Designing a minibinder for a Pedobacter tetratricopeptide repeat protein

The target is a tetratricopeptide repeat protein from Pedobacter, or possibly one domain of it.

Target sequence: MSKKSKIMEAEKFASARNLETANEFVQAIKAYQSVLKKNPLHTGATSRLLILYRKEKNIQAELSLLKDSIKSHENHIEQEKREWISEHKKIAEDSRPLAKMLGMLGPNELPNYEDEIIQKWQRRLNALEKRIKTKAIKKTTAKQTKARKAPVKNKPLKKVNQSK

Starting binder: SEALKRRVRDFGREELGDSPAGLRRFLPQLELWYAYAERFMPGSPRGERIAAALESNIRDVRRRLA

Here is the predicted structure of the unmutated complex.
């Protein structure tokens, strides 16, 4: 990324922060989205958007952004990791015993990574998905209980409720 | 912390030896995984402990090769 592009990105992000500080939340959201369109890996804009979507209780936007941001960051890290290993192939192979002793290799004996921001986003994503699933289960259970009581009336002699 | 720093040093001695030739083989390995931890384990408490242990050993090996 060119020096001019980095300056423009910083100015766009600062403008979005100014809009947010001024409580212009609709405009701030659009401005942060514009930053992310140009740079999907912009951690600051992602963090601010997640906070704003949460404040709006816009669960679907928050969920979508979490999924997209985690995937984008994981893909980027995996690509950088692969390039780094390729650039240092001989010394990486010769030093595998050291990496193993340090616990830096994953289950497939390839170097792992730990990114605190991705871990934070994954925890939030898991919590949101669990909350949506719990709501759906409670709604289905209530509907099933209601349906069982409602349809059963005194029936003619030969009718069998389902296994009933 | 100090236990991991010692384990890294003992690893180098046991696997590569304490001779200048052994240290010259160990140093690039330490440097590689230090750079990896800094780049791919940022903000991780475990990654910070690993990086610190590697950095300490890099300094010790460089001093002994100087």
């Amino acid at each position: 990324m060119s020096k001019k592009s980095k300056i423009m990105e910083a100015e766009k992000f600062a403008s979005a922060r100014n809009l947010e500080t001024a409580n212009e939340f609709v405009q701030a959201i659009k401005a942060y989205q514009s930053v992310l369109k140009k740079n999907p890996l912009h951690t600051g804009a992602t963090s601010r958007l997640l906070i704003l979507y949460r404040k709006e209780k816009n669960i679907q936007a928050e969920l979508s952004l979490l999924k997209d941001s985690i995937k984008s960051h994981e893909n980027h890290i995996e690509q950088e990791k692969r390039e780094w290993i390729s650039e240092h192939k001989k010394i990486a192979e010769d030093s595998r015993p050291l990496a193993k002793m340090l616990g830096m290799l994953g289950p497939n004996e390839l170097p792992n990574y730990e990114d605190e921001i991705i871990q934070k986003w994954q925890r939030r994503l898991n919590a949101l998905e669990k909350r949506i699933k719990t709501k759906a289960i409670k709604k289905t259970t209530a509907k099933q209980t209601k349906a069982r009581k409602a349809p059963v009336k005194n029936k003619p002699l030969k009718k069998v409720n389902q296994s009933k | 912390s100090e236990a991991l720093k010692r384990r890294v040093r003992d690893f180098g001695r046991e696997e590569l030896g304490d001779s200048p030739a052994g240290l010259r083989r160990f140093l690039p390995q330490l440097e590689l995984w230090y750079a990896y931890a800094e780049r791919f384990m940022p903000g991780s408490p475990r990654g910070e402990r690993i990086a610190a242990a590697l950095e300490s050993n890099i300094r010790d090996v460089r001093r002994r090769l100087a």

The target's site includes a helical stretch bearing I77, E80, K81, W84 and I85, a largely nonpolar patch from I91 to M104, and an extended segment from P111 to E116. The 66-residue binder lays its second helix across this surface, flanked by its first and third. Residues numbered 66 or below here are the binder's, and higher ones are the target's.

Every verdict on binding comes from a computed assessment of a modelled interface, so neither structures nor outcomes are measured. Each mutant is made from, and compared with, the working design, meaning the best so far.

1. Would swapping the working design for the R46→G mutant improve binding? Prediction: no, it is a lateral move. In the third helix, R46 forms a salt bridge with the target's E114 and a hydrogen bond to the G103 backbone. Glycine gives up both, which suggests that these polar links add little net benefit. The starting design stays.

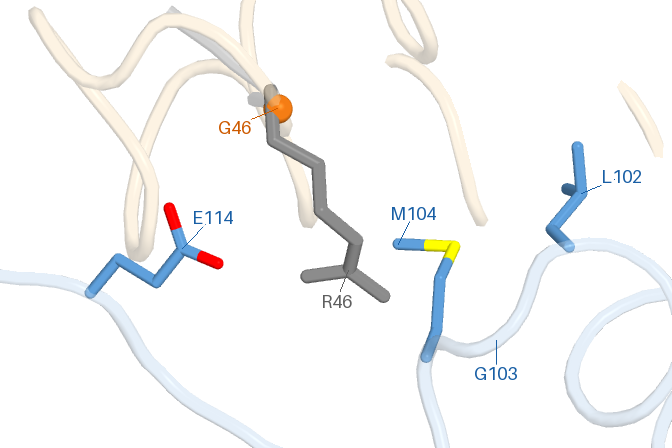
R46→G near target L102, G103, M104 and E114, with the old side chain gray, the new one orange and target residues blue. These views use one predicted model apiece and draw its polar contacts as dashes; the text counts only contacts that most of the models share.

2. Is there any binding benefit from Q29→I + F40→H? Prediction: none, and the pair is a serious liability. Both mutations lie in the second helix, and position 29 rests on the target's S95 either way. F40 packs against I77, E80, K81 and W84 and makes a backbone hydrogen bond with E114, whereas the smaller, more polar histidine only grazes the target. That loss is the likelier cause, though the mutations arrive together.

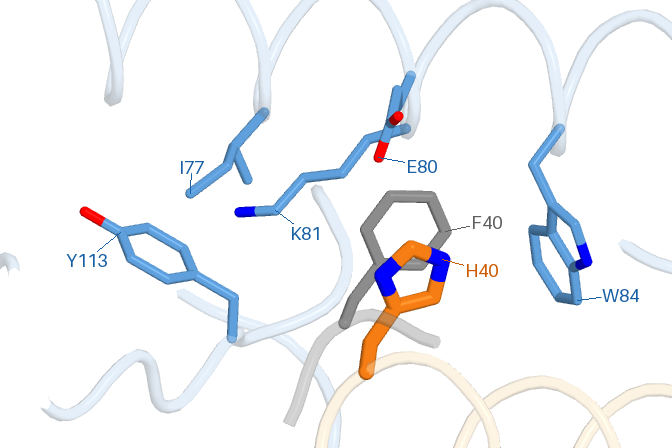
F40→H beside target I77, E80, K81, W84 and Y113.

3. If we introduce G47→L, should we expect the binder to improve? Prediction: no, expect no meaningful change. G47, in the third helix, just brushes the target's E114, and leucine finds no lasting partner. Added nonpolar bulk seems to earn nothing without a surface to cover.

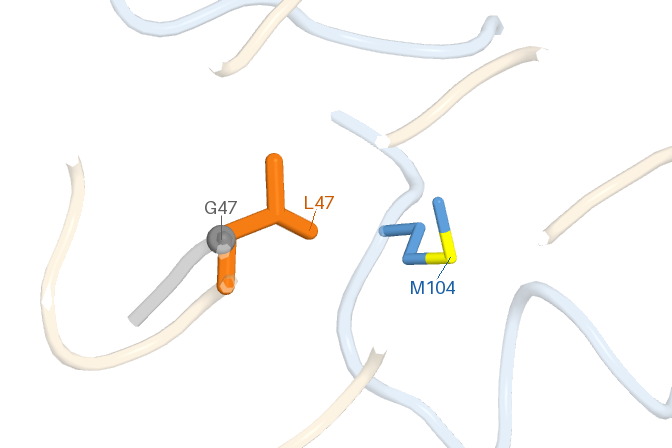
G47→L near target M104.

4. Is it fair to say that P28→N + L32→M outperforms the working design? Prediction: no, performance is on par. In the second helix, asparagine loosens the hold of position 28 on the target's I91. Methionine at 32 keeps I91 and A92 but loses W84 and H88. The binder's W33 gains a hydrogen bond to the S95 backbone, which may offset these losses.

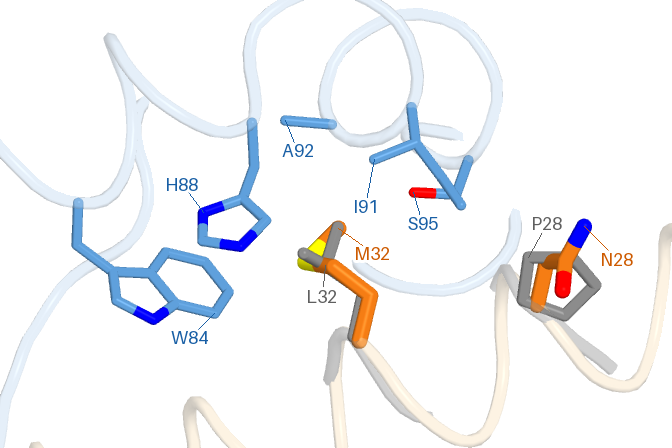
P28→N + L32→M with target W84, H88, I91, A92 and S95.

5. Should we expect L32→F + P42→R to boost binding? Prediction: yes, a boost is likely. Phenylalanine retains leucine's partners on the target, W84, H88, I91 and A92, and also reaches I85. Nearby, the binder's A35 meets W84, and W33 gains L98 and a bond to the S95 backbone. Loop position 42 only skims E114 to E116, before and after. A broad ring filling a nonpolar patch is a plausible explanation, but neither mutation is tested alone. Both enter the working design.

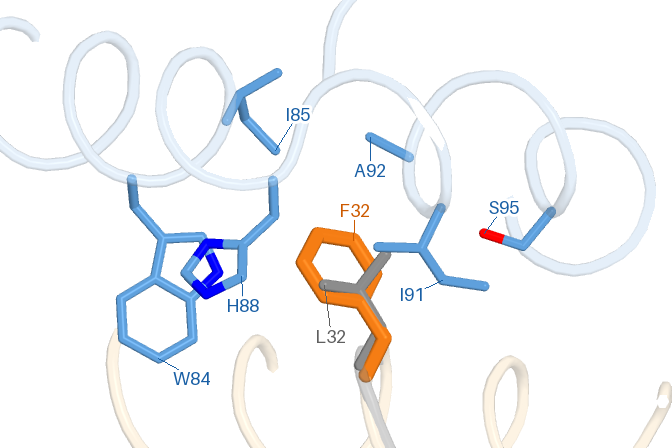
L32→F among target W84, I85, H88, I91, A92 and S95.

6. Would trading the working design for L4→E + F40→V give us a better binder? Prediction: no, it is a setback. In the first helix, L4 covers the target's L102, a contact that charged glutamate drops. The short valine at 40 touches Y113 but gives up E80, K81, W84 and the backbone bond to E114. Either loss could be responsible.

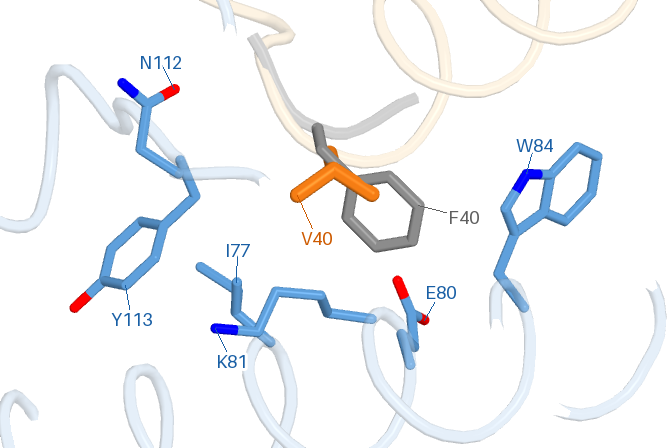
F40→V with target I77, E80, K81, W84, N112 and Y113.

7. Does Q29→E + F40→H offer any binding benefit? Prediction: none; it is a liability. Glutamate sits against the target's S95 as glutamine does. Histidine keeps the backbone bond to E114 this time, yet loses the packing on E80, K81 and W84. The backbone bond alone appears unable to make up for the phenyl ring, although the new charge at 29 may also matter.

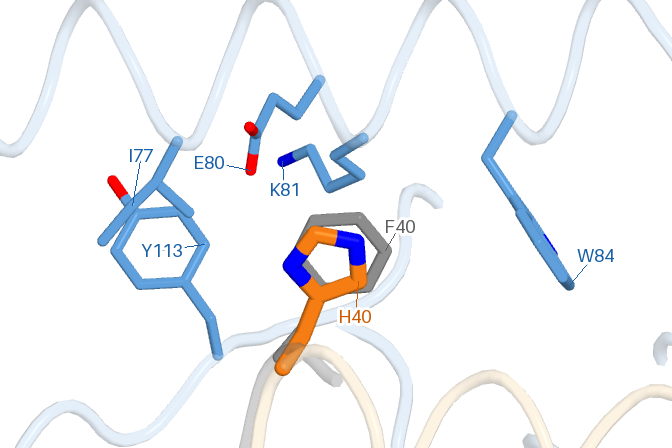
F40→H near target I77, E80, K81, W84 and Y113.

8. With Y36→H, should we expect an improvement? Prediction: no, expect much the same binding. Y36, in the second helix, lies against the target's K81, I85, M104 and P111 and hydrogen-bonds to the N112 backbone. Histidine loses I85 and P111, keeps the rest and adds a hydrogen bond to W84. The trade seems to balance, and tyrosine stays.

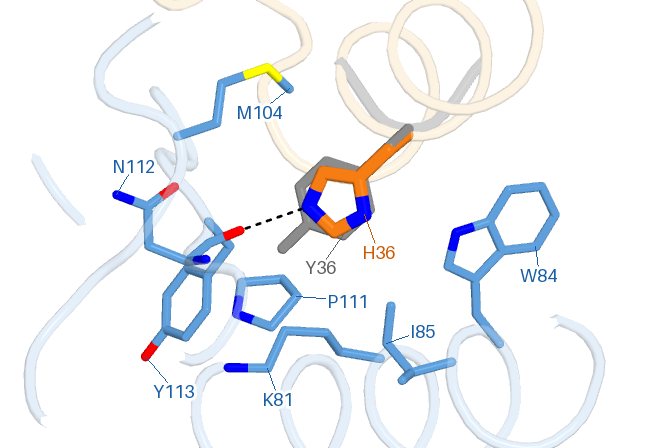
Y36→H among target K81, W84, I85, M104, P111, N112 and Y113.

9. Can we say that R39→K outperforms the working design? Prediction: no, the two are level. Late in the second helix, R39 leans on the target's W84, while lysine keeps the positive charge but makes no persistent contact. Arginine's contact therefore looks dispensable.

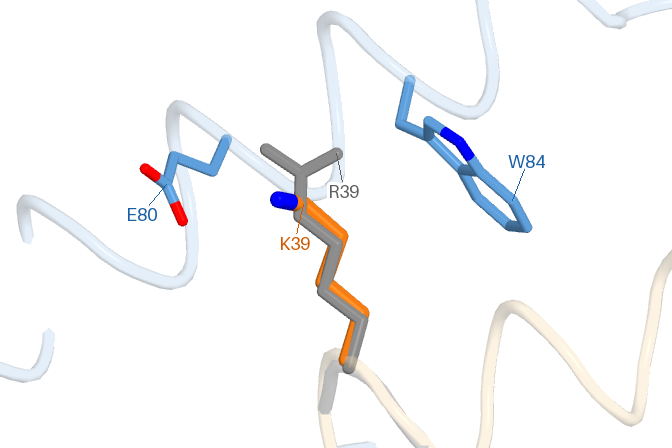
R39→K beside target E80 and W84.

10. Should F26→Q + S44→A boost binding? Prediction: no, expect no change. Glutamine in the second helix loses the contact of F26 with the target's L98. In the following loop, alanine stays against E114 but cannot make serine's hydrogen bond. The binder's M41 picks up M104, perhaps compensating. The pair is set aside.

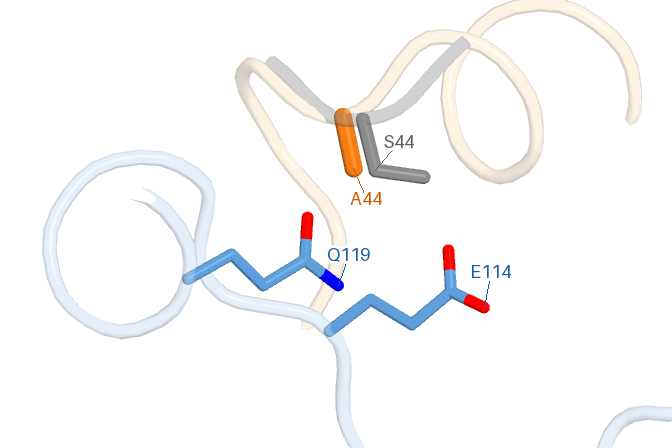
S44→A near target E114 and Q119.

11. Would switching to F11→I + F40→L improve our binder? Prediction: no, it is a step back. Isoleucine in the first helix preserves the contacts of F11 with the target's P97, L98 and M101. Leucine at 40 holds K81 and the E114 backbone bond but lets go of E80 and W84. Nonpolar character may be insufficient there without a flat ring, though this pair cannot establish that.

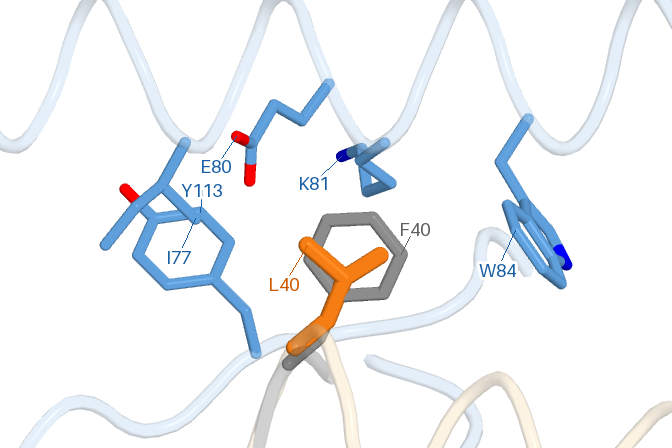
F40→L with target I77, E80, K81, W84 and Y113.

12. Is any binding gained from Y36→F + R39→K? Prediction: yes, there is a benefit. Removing the hydroxyl at 36 ends the hydrogen bond to the target's N112, but the ring now packs on that residue as well as K81, I85, M104 and P111. Lysine rests on W84 as arginine does, and the binder's F40 adds I77 and Y113. Since R39→K alone is neutral on the same design, Y36→F probably drives the gain, perhaps because a plain ring is easier to bury. Both are carried forward.

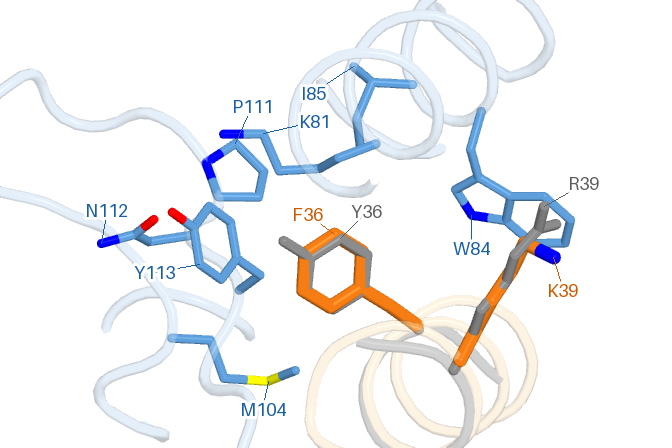
Y36→F + R39→K with target K81, W84, I85, M104, P111, N112 and Y113.

13. If we introduce M41→Y, should the binder improve? Prediction: yes, improvement is expected. In the loop after the second helix, methionine contacts just the target's E114. Tyrosine spans M104, N112 and E114 and hydrogen-bonds to N112. The neighbouring R42 now engages too, packing on I77, forming a salt bridge with E80 and pairing backbones with E114. A few contacts elsewhere lapse, but the polar-tipped ring appears to seat the whole loop better. Y41 joins the working design.

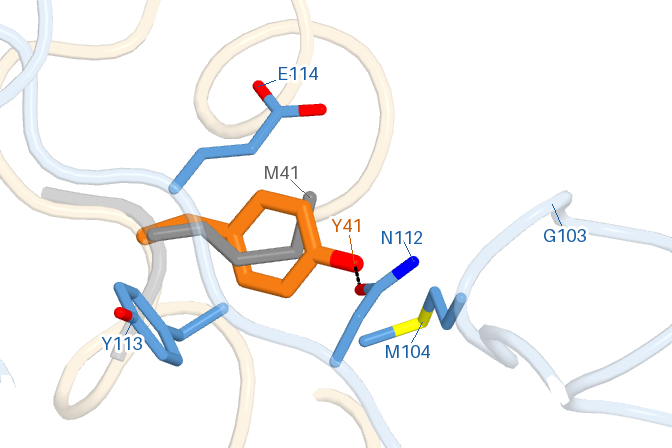
M41→Y against target G103, M104, N112, Y113 and E114.

14. Is it true that A37→V outperforms the working design? Prediction: no, it performs about equally. Alanine in the second helix scarcely reaches the target's M104, while valine packs against it, as does the binder's F36 in this mutant. These contacts do not explain the lack of a gain, and alanine stays.

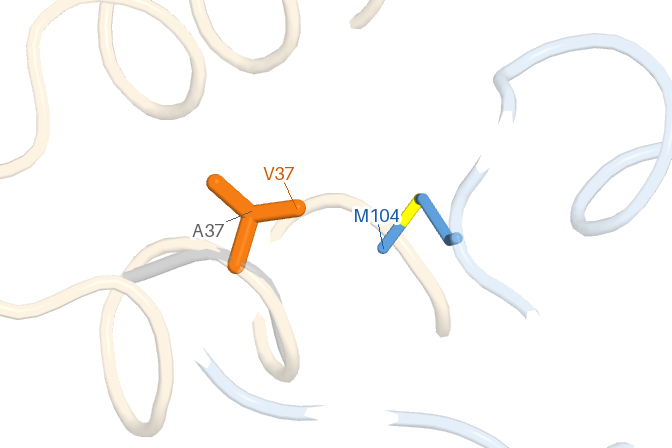
A37→V next to target M104.

15. Should we expect a boost from F40→K? Prediction: no, expect a steep decline. Lysine makes a salt bridge with the target's E80 and touches Y113, but forfeits the ring's packing on I77, K81 and W84 and the E114 backbone bond. The binder's F36 also loses K81 and I85. This lone mutation isolates position 40, and suggests that a charge pair is a poor substitute for an aromatic anchor.

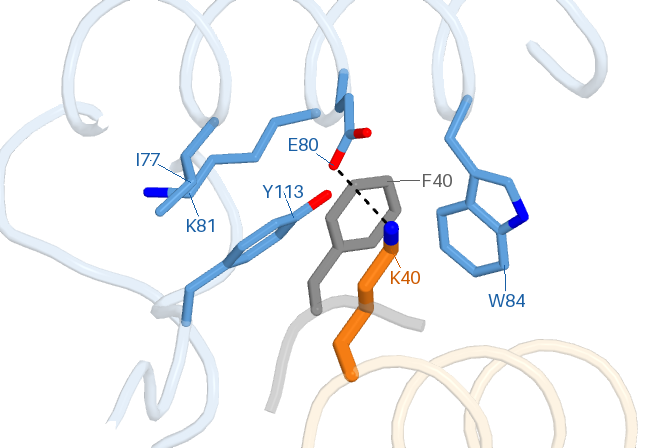
F40→K among target I77, E80, K81, W84 and Y113.

16. Would replacing the working design with L4→F + I50→A improve binding? Prediction: no, it is a major setback. Position 4 contacts the target's L102 with either side chain. In the third helix, I50 covers L102 and M104, which alanine hardly reaches. The binder's loop also loses its Y41 bond to N112 and its R42 contacts with I77 and E80. A gap over the nonpolar patch is a plausible cause, but the larger residue at 4 may share the blame.

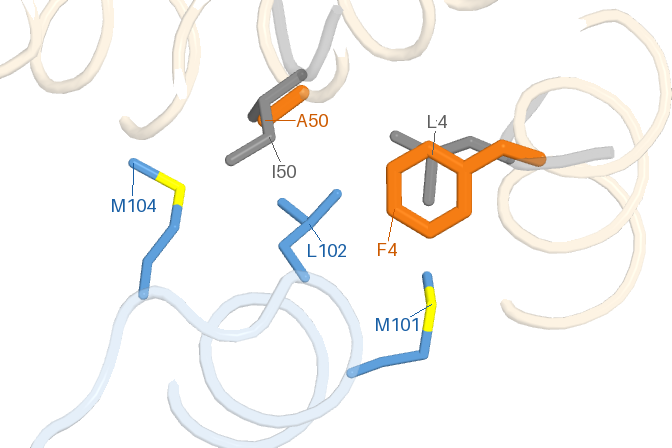
L4→F + I50→A beside target M101, L102 and M104.

17. Does S44→N bring any binding benefit? Prediction: none; it is a heavy liability. Serine in the loop hydrogen-bonds to the target's E114, and asparagine bonds to that residue's backbone instead. Despite new hydrogen bonds elsewhere, the binder's R42 loses I77, D115 and its salt bridge with E80. Alanine is tolerated at 44 in mutant 10, on an earlier design, so the trouble may be a larger side chain unsettling the loop.

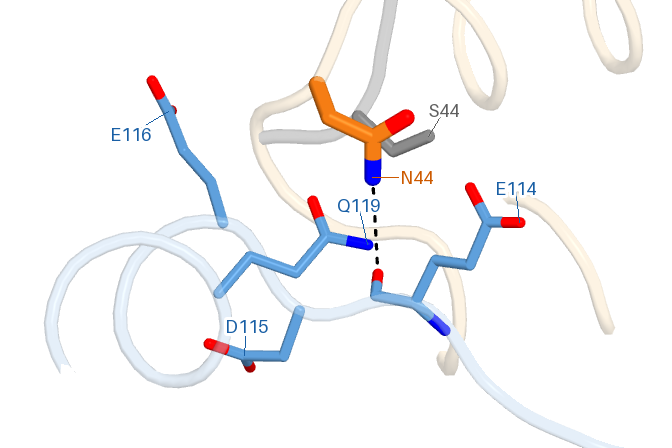
S44→N near target E114, D115, E116 and Q119.

The best design overall is mutant 13, which carries L32→F + Y36→F + R39→K + M41→Y + P42→R. It is predicted to bind far better than the start, and its interface is modelled with confidence.

Final binder: SEALKRRVRDFGREELGDSPAGLRRFLPQLEFWYAFAEKFYRGSPRGERIAAALESNIRDVRRRLA

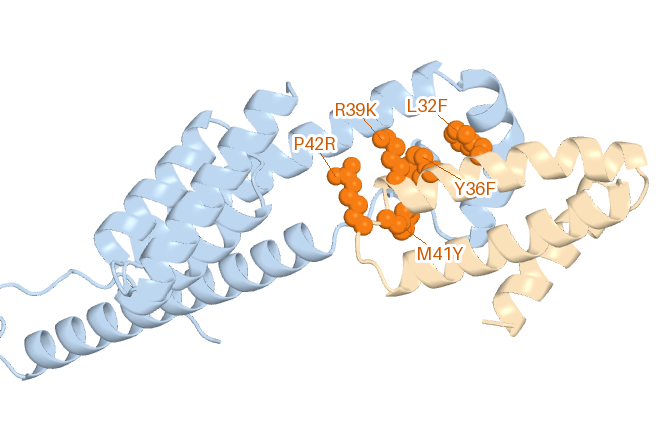
The final complex, with the target pale blue, the binder pale orange and side chains that differ from the start as orange spheres.

What does this target want from a binder? The predictions favor an aromatic face on the second helix, with F32, F36 and F40 gathered around the target's W84 and W33 reaching S95, L98, A99, M104 and P111. The case for F40 is strongest, since every mutant that replaces it fares worse. In the loop, they favor tyrosine at 41 against N112 and a small residue at 44, with R42 modelled bridging to E80. On the flanks, the favored design keeps nonpolar side chains at 4, 11, 50 and 54 over the target's P97, L98, M101 and L102, though none of these is tested alone.

The predictions argue against trading the ring at 40 for a smaller or charged side chain, against asparagine at 44 and, less certainly, against a charge at 4 or a shorter residue at 50. Extra bulk at 37 or 47 brings no expected gain, and R46 can be removed from the starting design at little predicted cost.